Interviewer: The site on nuclear transport factor 2 from Schizosaccharomyces pombe mixes hydrophobic side chains with charged residues and exposed backbone. A binder has to cover the greasy parts without stranding polar groups away from water.

The target sequence is: MADYNALATQFTQFYYQTFDSDRSQLSSLYREESMLSFEGAQLQGTKAIVEKLVSLPFQRVQHRISTLDAQPTGTTGSVIVMVTGELLLDEEQMAQRYSQVFHLVNNNGNYYVLNDLFRLNYG

The starting design, a 78-residue minibinder, is: MSEEEMMREVRRGLRELKRAAREIRAAGGRKMSRRFVREHRRKVRRLRRIAAQLPPGDDDVILVQFKANYLNQILRQQ

A model of the two together, with the target as the first chain:
Amino acid sequence: MADYNALATQFTQFYYQTFDSDRSQLSSLYREESMLSFEGAQLQGTKAIVEKLVSLPFQRVQHRISTLDAQPTGTTGSVIVMVTGELLLDEEQMAQRYSQVFHLVNNNGNYYVLNDLFRLNYG
Amino acid sequence: MSEEEMMREVRRGLRELKRAAREIRAAGGRKMSRRFVREHRRKVRRLRRIAAQLPPGDDDVILVQFKANYLNQILRQQ
């Protein structure tokens, strides 16, 4: 991996563009071994993960990235990404802050999410 | 409190939080009373405590996280 920052930025932008447009289309980015932690709920596998994301209690969503940090996770091209950002939900007038971590695994030049951790920043 | 009683409290609490958010929106930028803010901050805290005792993957529990977080943020702007 020559430029893990560019990769992380491009992947995360694509992920949120897809999520915000039609999150049912995220299935190609997860695998049977993938795990999602969402506000403490633990899910494994493409089907369970995407079903949870589709079931989330909003119809319209817009992610806005505030900060993004990335590091390689060894020598295989895998990357860990930490995002802080904002969610605009439905007709809400004020964004909600969140943090999310993606562990992106390289599979012959194609990346997928092996680990996904999401929390609202409630304080 | 039984799990069924907690779920009833969660559903009632969600309706209350949604109503409070609508009232703040209807005020169009005017500040709500200190009593209103204190009352609804207490309701948010109570609802989150109840939801924390329930399975985190439950749809209503997840909804609490979003609605409570939103109301708490707009109350802080008061």

How do the two meet?

Designer: Every structure and outcome here is computed, and none has been measured experimentally. The binder lays its third helix across the site, with its Phe66 among the target's Phe38, Pro57, Phe58, Leu89 and Leu120. The loop before that helix reaches the target's Gly40, Ala41 and Lys52. Each trial alters the incumbent, the best design so far, and is compared with it.

Interviewer: What does p.Gly57Glu do in that binder loop?

Designer: It is predicted to diminish binding. Glutamate keeps the backbone hydrogen bond that glycine makes to the target's Lys52, but adds no salt bridge. Elsewhere, the binder gains some packing, while its Asn69 loses packing against the target's Gln96 and Tyr122. The loop may benefit from glycine's flexibility.

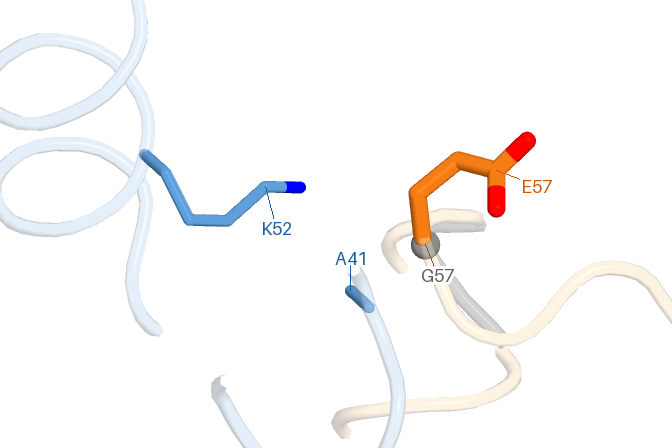
The p.Gly57Glu replacement beside target Ala41 and Lys52, with the old side chain gray, the new one orange and target residues blue. Throughout, dashed lines are the polar contacts of just the one model drawn; the discussion ignores those that don't recur across predictions.

Interviewer: And p.Gly57Asp + p.Leu63Glu, in the loop and third helix?

Designer: Predicted binding is about the same, so the starting design stays. Both positions keep their contacts, with target Lys52 and Pro57 respectively. Binder Arg25 gains a salt bridge to target Glu91, while binder Ile74 leaves target Met94, so gains and losses may cancel.

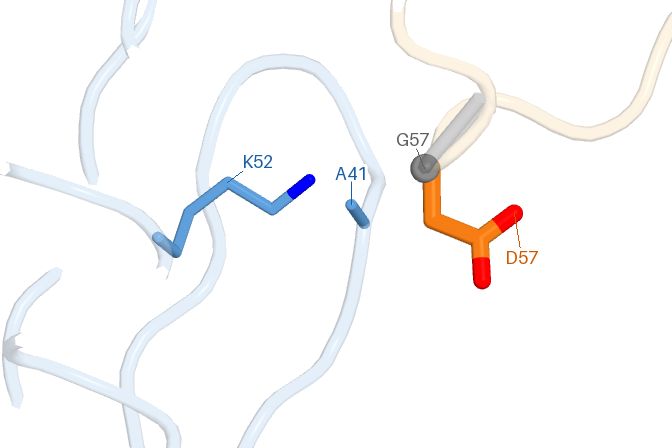
The p.Gly57Asp replacement with target Ala41 and Lys52.

Interviewer: What about p.Asn69Tyr, midway along the third helix?

Designer: This variant is predicted to bind far worse. Asparagine hydrogen-bonds to the target's Gln96 and fits against both that residue and Tyr122. With tyrosine, the binder cannot be placed reliably, so there are no new contacts to read. A bulky ring probably does not fit where the small amide sits.

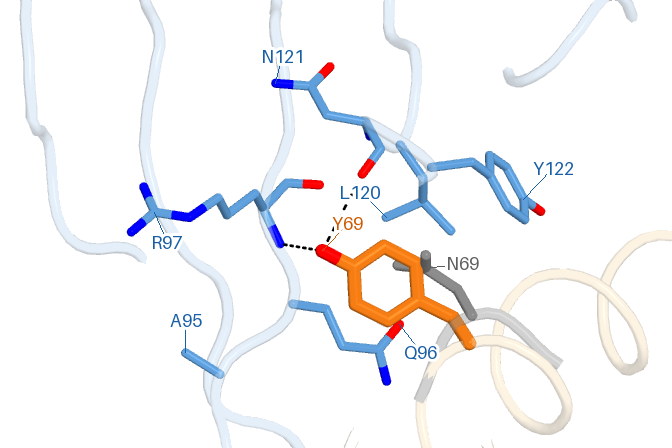
The p.Asn69Tyr replacement among target residues including Gln96, Leu120 and Tyr122.

Interviewer: How does p.Ala27Gly + p.Gln77Arg fare?

Designer: The pair is predicted to diminish binding. Binder position 27, in the first helix, has no lasting target contact either way, and arginine at the end of the third helix rests on target Met94 as glutamine does. Binder Asn69 trades packing on target Gln96 for Leu120. Glycine may destabilize its helix, but neither replacement is tested alone.

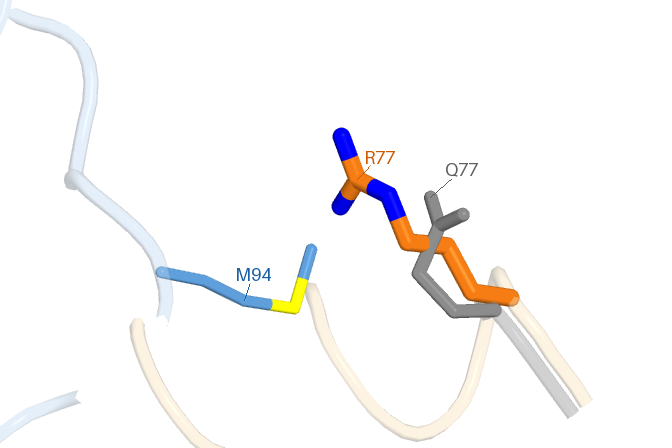
The p.Gln77Arg replacement beside target Met94.

Interviewer: What happens with p.Asn69Tyr + p.Ile74Val?

Designer: The design is predicted to bind far worse, again without a trustworthy bound arrangement. Binder Ile74 normally lies against target Met94, and valine's effect there cannot be read. Tyrosine at 69 causes a large drop by itself, so it is the likely cause.

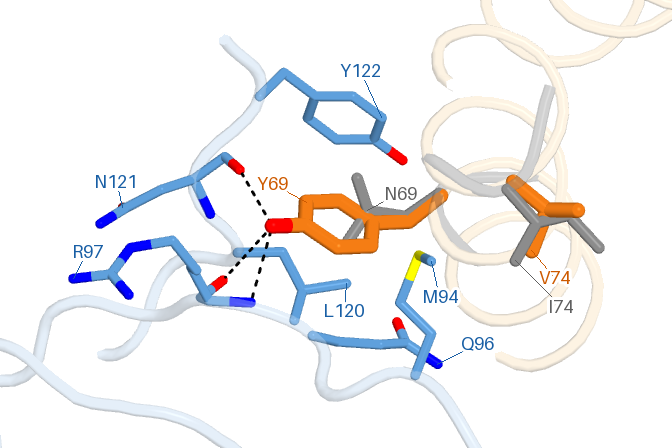
The p.Asn69Tyr + p.Ile74Val replacements with target Met94, Gln96, Leu120 and Tyr122.

Interviewer: And p.Arg25Glu + p.Leu63Lys, on the first and third helices?

Designer: Together they are predicted to boost binding, and this becomes the incumbent. Binder Arg25 only grazes the target's Glu91 and Gln93, whereas glutamate settles against Gln93. Lysine keeps leucine's contact with target Pro57, plausibly through its hydrocarbon stem, leaving the charged tip in water. The credit belongs to the pair.

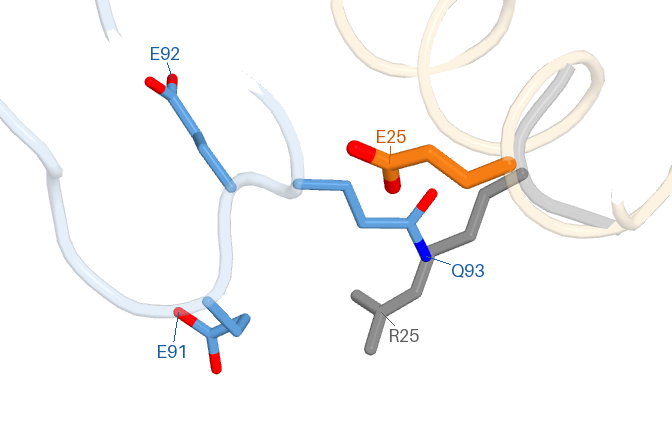
The p.Arg25Glu replacement near target Glu91, Glu92 and Gln93.

Interviewer: On that background, what does p.Gly57Asp + p.Gln65Arg do?

Designer: It leaves predicted binding essentially unchanged and is not kept. Aspartate preserves the backbone bond to target Lys52. In the third helix, arginine turns glutamine's simple contact with target Glu39 into a salt bridge, but also brings positive charge near target Arg119. That repulsion, or the loop replacement, may offset the attraction.

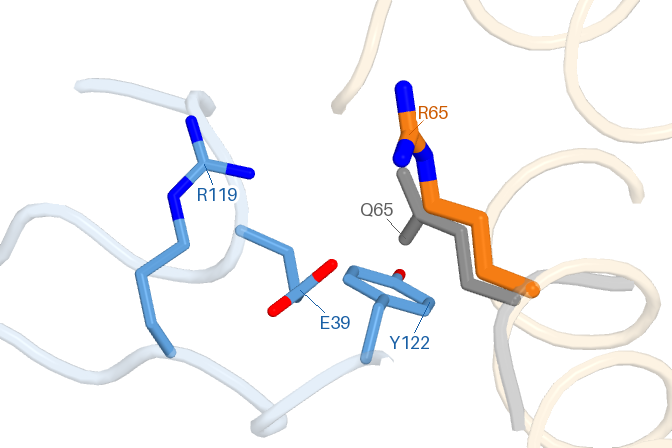
The p.Gln65Arg replacement with target Glu39, Arg119 and Tyr122.

Interviewer: What about p.Glu25Tyr + p.Ile74Met?

Designer: That design is predicted to bind worse. Tyrosine still touches target Gln93 and methionine still touches target Met94, so neither finds a new partner. The salt bridge from binder Lys67 to target Glu92 disappears, and binder Gln65 shifts from target Glu39 to Tyr122. These contacts do not single out a cause.

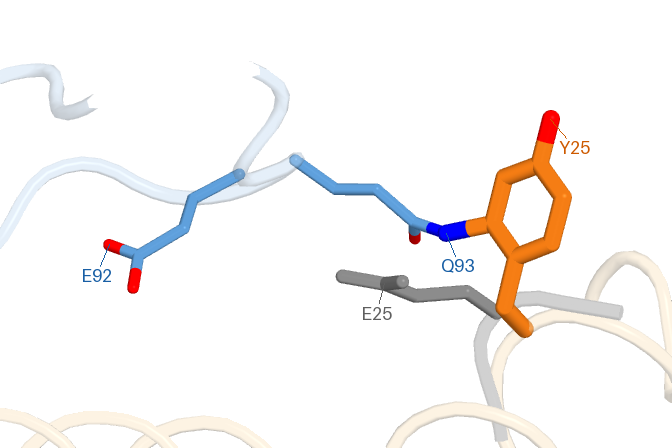
The p.Glu25Tyr replacement beside target Glu92 and Gln93.

Interviewer: How does p.Asn69Met compare with the incumbent?

Designer: It is predicted to diminish binding sharply. Methionine touches more of the target, adding Leu120 and Asn121 to Gln96 and Tyr122, but it gives up asparagine's hydrogen bond to Gln96. The inference is that extra packing cannot substitute for a short, well-placed polar group here.

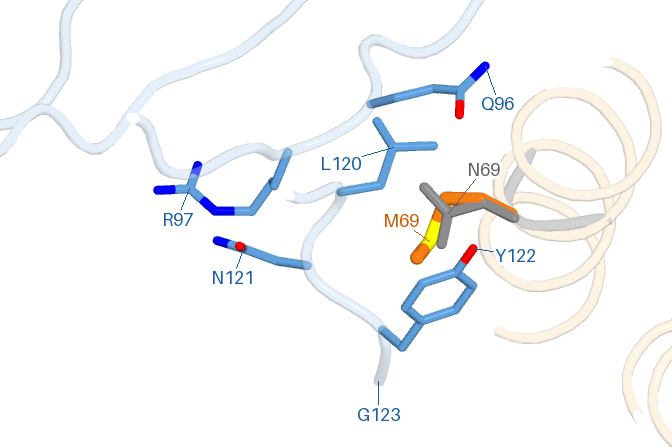
The p.Asn69Met replacement among target Gln96, Leu120, Asn121 and Tyr122.

Interviewer: And p.Asp59Tyr + p.Gln65His, both in the third helix?

Designer: The variant is predicted to bind slightly worse. In the incumbent, Asp59 only skims the target's Lys52 and Ser55; tyrosine leans on target Pro57 instead. Histidine keeps the contact with target Glu39. The binder's Arg48 and Asn69 both lose their packing against target Tyr122, which may outweigh the new contact.

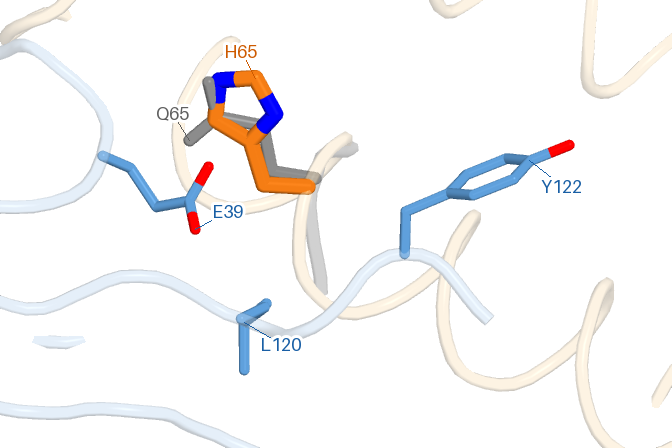
The p.Gln65His replacement with target Glu39, Leu120 and Tyr122.

Interviewer: What does p.Gly57Gln do alone?

Designer: It is predicted to diminish binding. Glutamine retains the backbone bond to target Lys52 and adds contact with target Ala41, while binder Gln65 moves off target Glu39 toward Tyr122. Since neutral glutamine and charged glutamate each lose as single replacements, giving up glycine seems a likelier cost than charge.

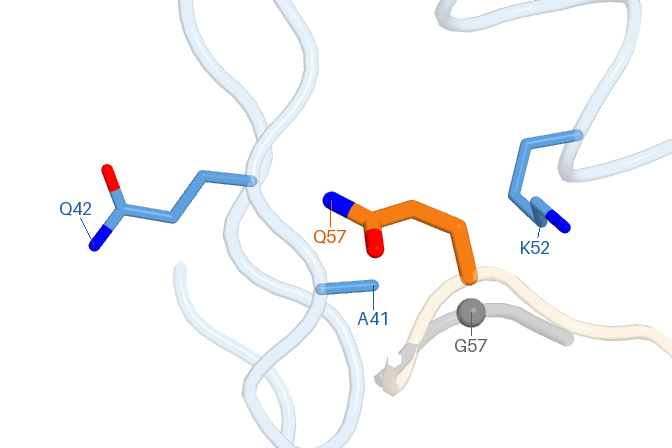
The p.Gly57Gln replacement near target Ala41, Gln42 and Lys52.

Interviewer: What comes of p.Gln65Lys + p.Gln73Thr?

Designer: The pair is predicted to boost binding slightly, and both replacements are carried forward. Where glutamine just rests against target Glu39, lysine adds a salt bridge and a hydrogen bond to its backbone, although target Arg119 is close enough to repel it. Farther along the helix, threonine sits against target Met94, which the incumbent's glutamine only brushes. Either change could supply the gain.

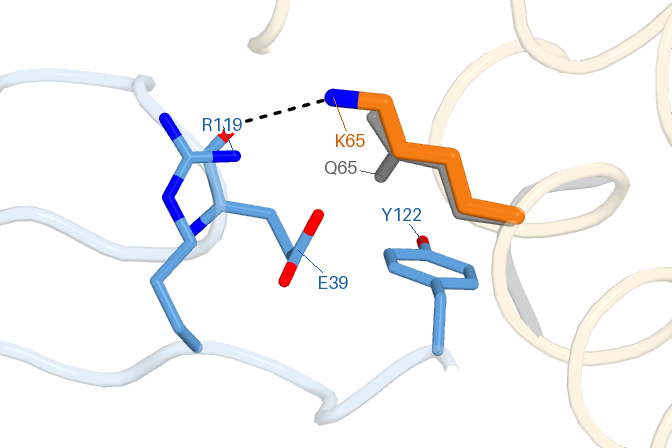
The p.Gln65Lys replacement with target Glu39, Arg119 and Tyr122.

Interviewer: And p.Gly57Glu + p.Asp59Asn?

Designer: Predicted binding holds about level, and the incumbent stays. Glutamate keeps the backbone bond to target Lys52, and asparagine, like aspartate, makes only glancing contact with target Lys52 and Ser55. Binder Arg48 gains a hydrogen bond to the backbone of target Tyr122. It is unclear why glutamate is tolerated here, since both its companion replacement and the background differ.

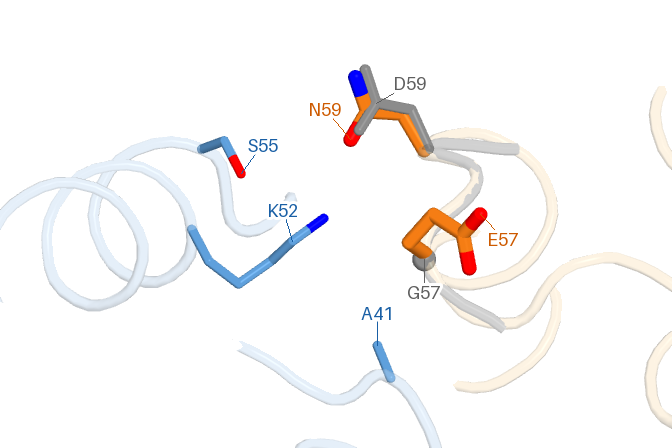
The p.Gly57Glu + p.Asp59Asn replacements near target Ala41, Lys52 and Ser55.

Interviewer: What about p.Thr73Ile?

Designer: This design is predicted to bind better and becomes the incumbent. Threonine reaches the target's Met94, while isoleucine spans both Met94 and Gln96. Both side chains branch near the backbone, but isoleucine is longer and has no hydroxyl, so it probably covers this surface without burying a polar group. Here the gain belongs to a single replacement.

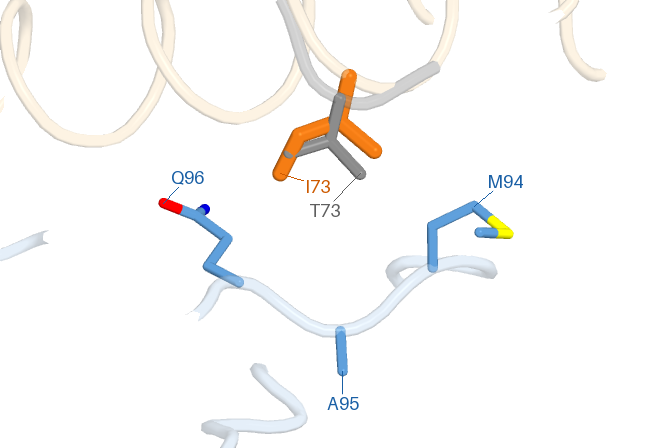
The p.Thr73Ile replacement beside target Met94, Ala95 and Gln96.

Interviewer: How does p.Ile74Tyr + p.Gln77Met fare nearby?

Designer: It is predicted to bind worse. Both original residues lie against target Met94; tyrosine stays in contact, but methionine hardly reaches it. Binder Ile73 also loses Met94, and binder Arg76 loses its hydrogen bond to the backbone of target Gly123. The pair may disturb how this end of the helix is seated.

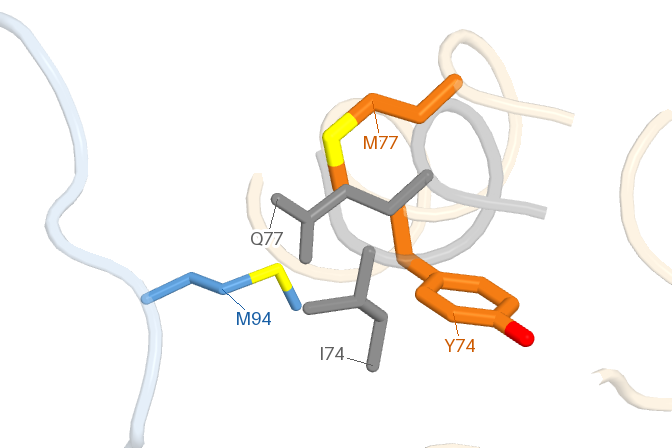
The p.Ile74Tyr + p.Gln77Met replacements around target Met94.

Interviewer: What does p.Lys67Asn do in the third helix?

Designer: It makes no appreciable difference to predicted binding, so lysine stays. The salt bridge to target Glu92 is lost, and asparagine finds no stable partner. That bridge seems to contribute little, as is common when water competes for surface charges.

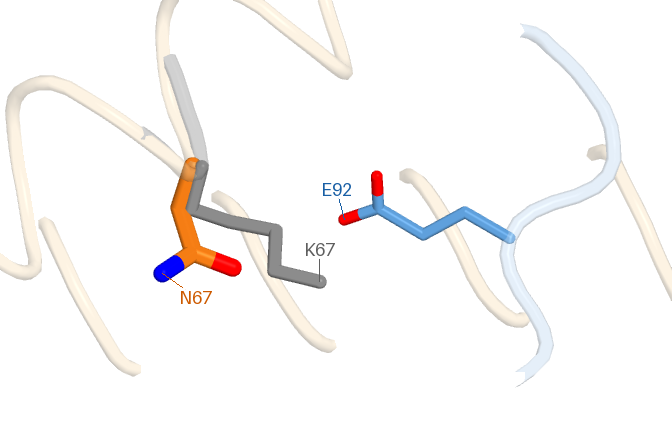
The p.Lys67Asn replacement with target Glu92.

Interviewer: And p.Pro56Tyr, back in the loop?

Designer: The replacement is predicted to diminish binding. Tyrosine covers the target's Gly40 and Ala41 as proline does, but binder Lys65 loses its salt bridge to target Glu39, and binder Asn69 shifts its packing from target Gln96 to Leu120. Proline's rigid backbone may help position the helix that follows.

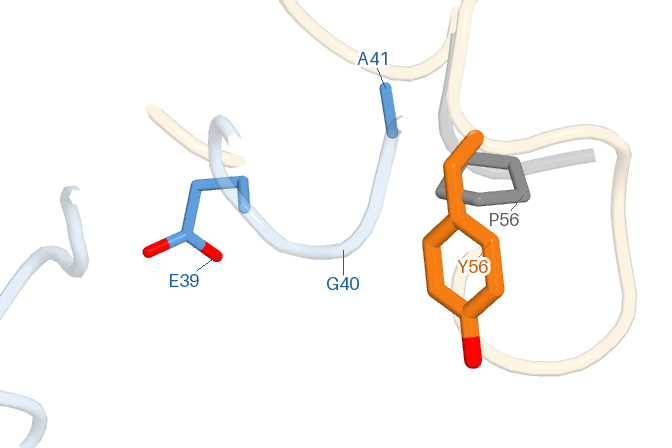
The p.Pro56Tyr replacement beside target Glu39, Gly40 and Ala41.

Interviewer: What happens with p.Gly57Tyr + p.Ile73Gln?

Designer: The design is predicted to bind far worse. Tyrosine keeps the bond to target Lys52 and adds contacts with target Ala41, Gln42 and Leu43. Glutamine exchanges isoleucine's packing on target Met94 and Gln96 for hydrogen bonds to the backbone of Ala95 and Arg97. The salt bridge from binder Lys65 to target Glu39 also goes. Both replacements may contribute, and the new hydrogen bonds may not repay the cost of shedding water.

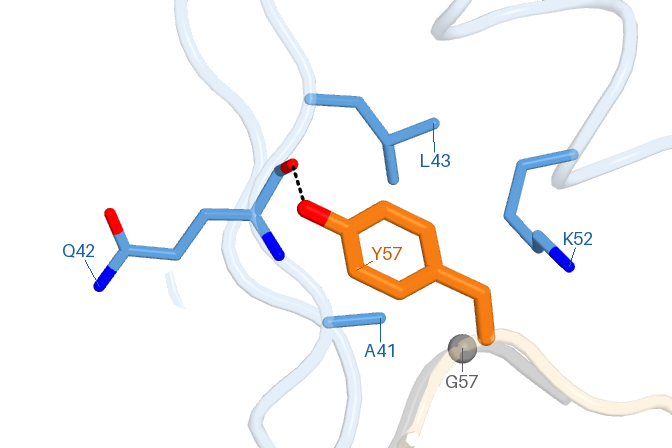
The p.Gly57Tyr replacement with target Ala41, Gln42, Leu43 and Lys52.

Interviewer: What about p.Lys65Glu + p.Asn69Met?

Designer: They are predicted to diminish binding greatly. Glutamate puts negative charge beside target Glu39, where lysine forms a salt bridge. Methionine again spreads onto target Leu120 and Asn121 while forfeiting the hydrogen bond to Gln96. Methionine alone is already very costly, so the charge reversal's share is uncertain.

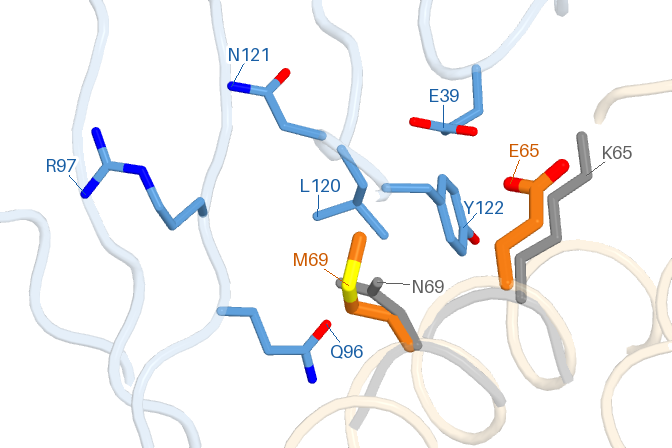
The p.Lys65Glu + p.Asn69Met replacements with target Glu39, Gln96, Leu120 and Tyr122.

Interviewer: Which design ranks best overall?

Designer: The one carrying p.Arg25Glu + p.Leu63Lys + p.Gln65Lys + p.Gln73Ile. It is predicted to bind far better than the start, and its interface is modelled with confidence.

Its sequence is: MSEEEMMREVRRGLRELKRAAREIEAAGGRKMSRRFVREHRRKVRRLRRIAAQLPPGDDDVIKVKFKANYLNIILRQQ

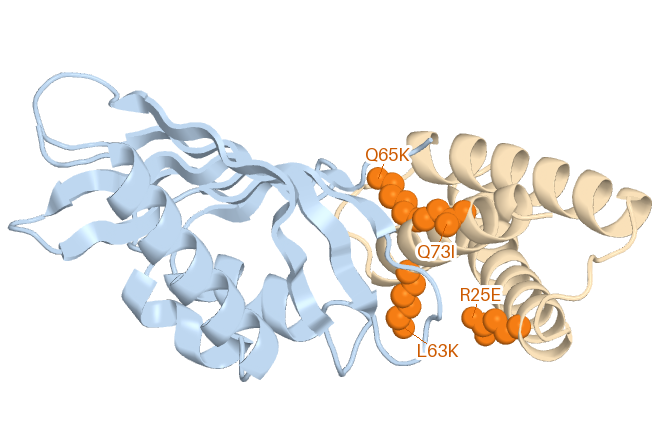
The whole final complex, with the target pale blue, the binder pale orange and side chains that differ from the start as orange spheres.

Interviewer: What does this target want from a binder?

Designer: The predictions favor a helix with a small polar residue, Asn69, hydrogen-bonded to target Gln96, and a branched hydrophobic one, Ile73, across target Met94 and Gln96. Binder Phe66 fills the hydrophobic patch and Tyr70 lies along target Glu92 to Met94, though no trial varies either. Around them, the favored design has Lys65 facing target Glu39, Glu25 against target Gln93 and Lys63 against target Pro57, each supported only as part of a pair. In the binder loop, nothing tried improves on Pro56 and Gly57.

The predictions argue most strongly against tyrosine or methionine at binder position 69. On the weaker evidence of paired replacements, they also disfavor negative charge at 65 and exchanging Ile74 for longer side chains. They favor preserving the fit of the helix over simply adding contacts.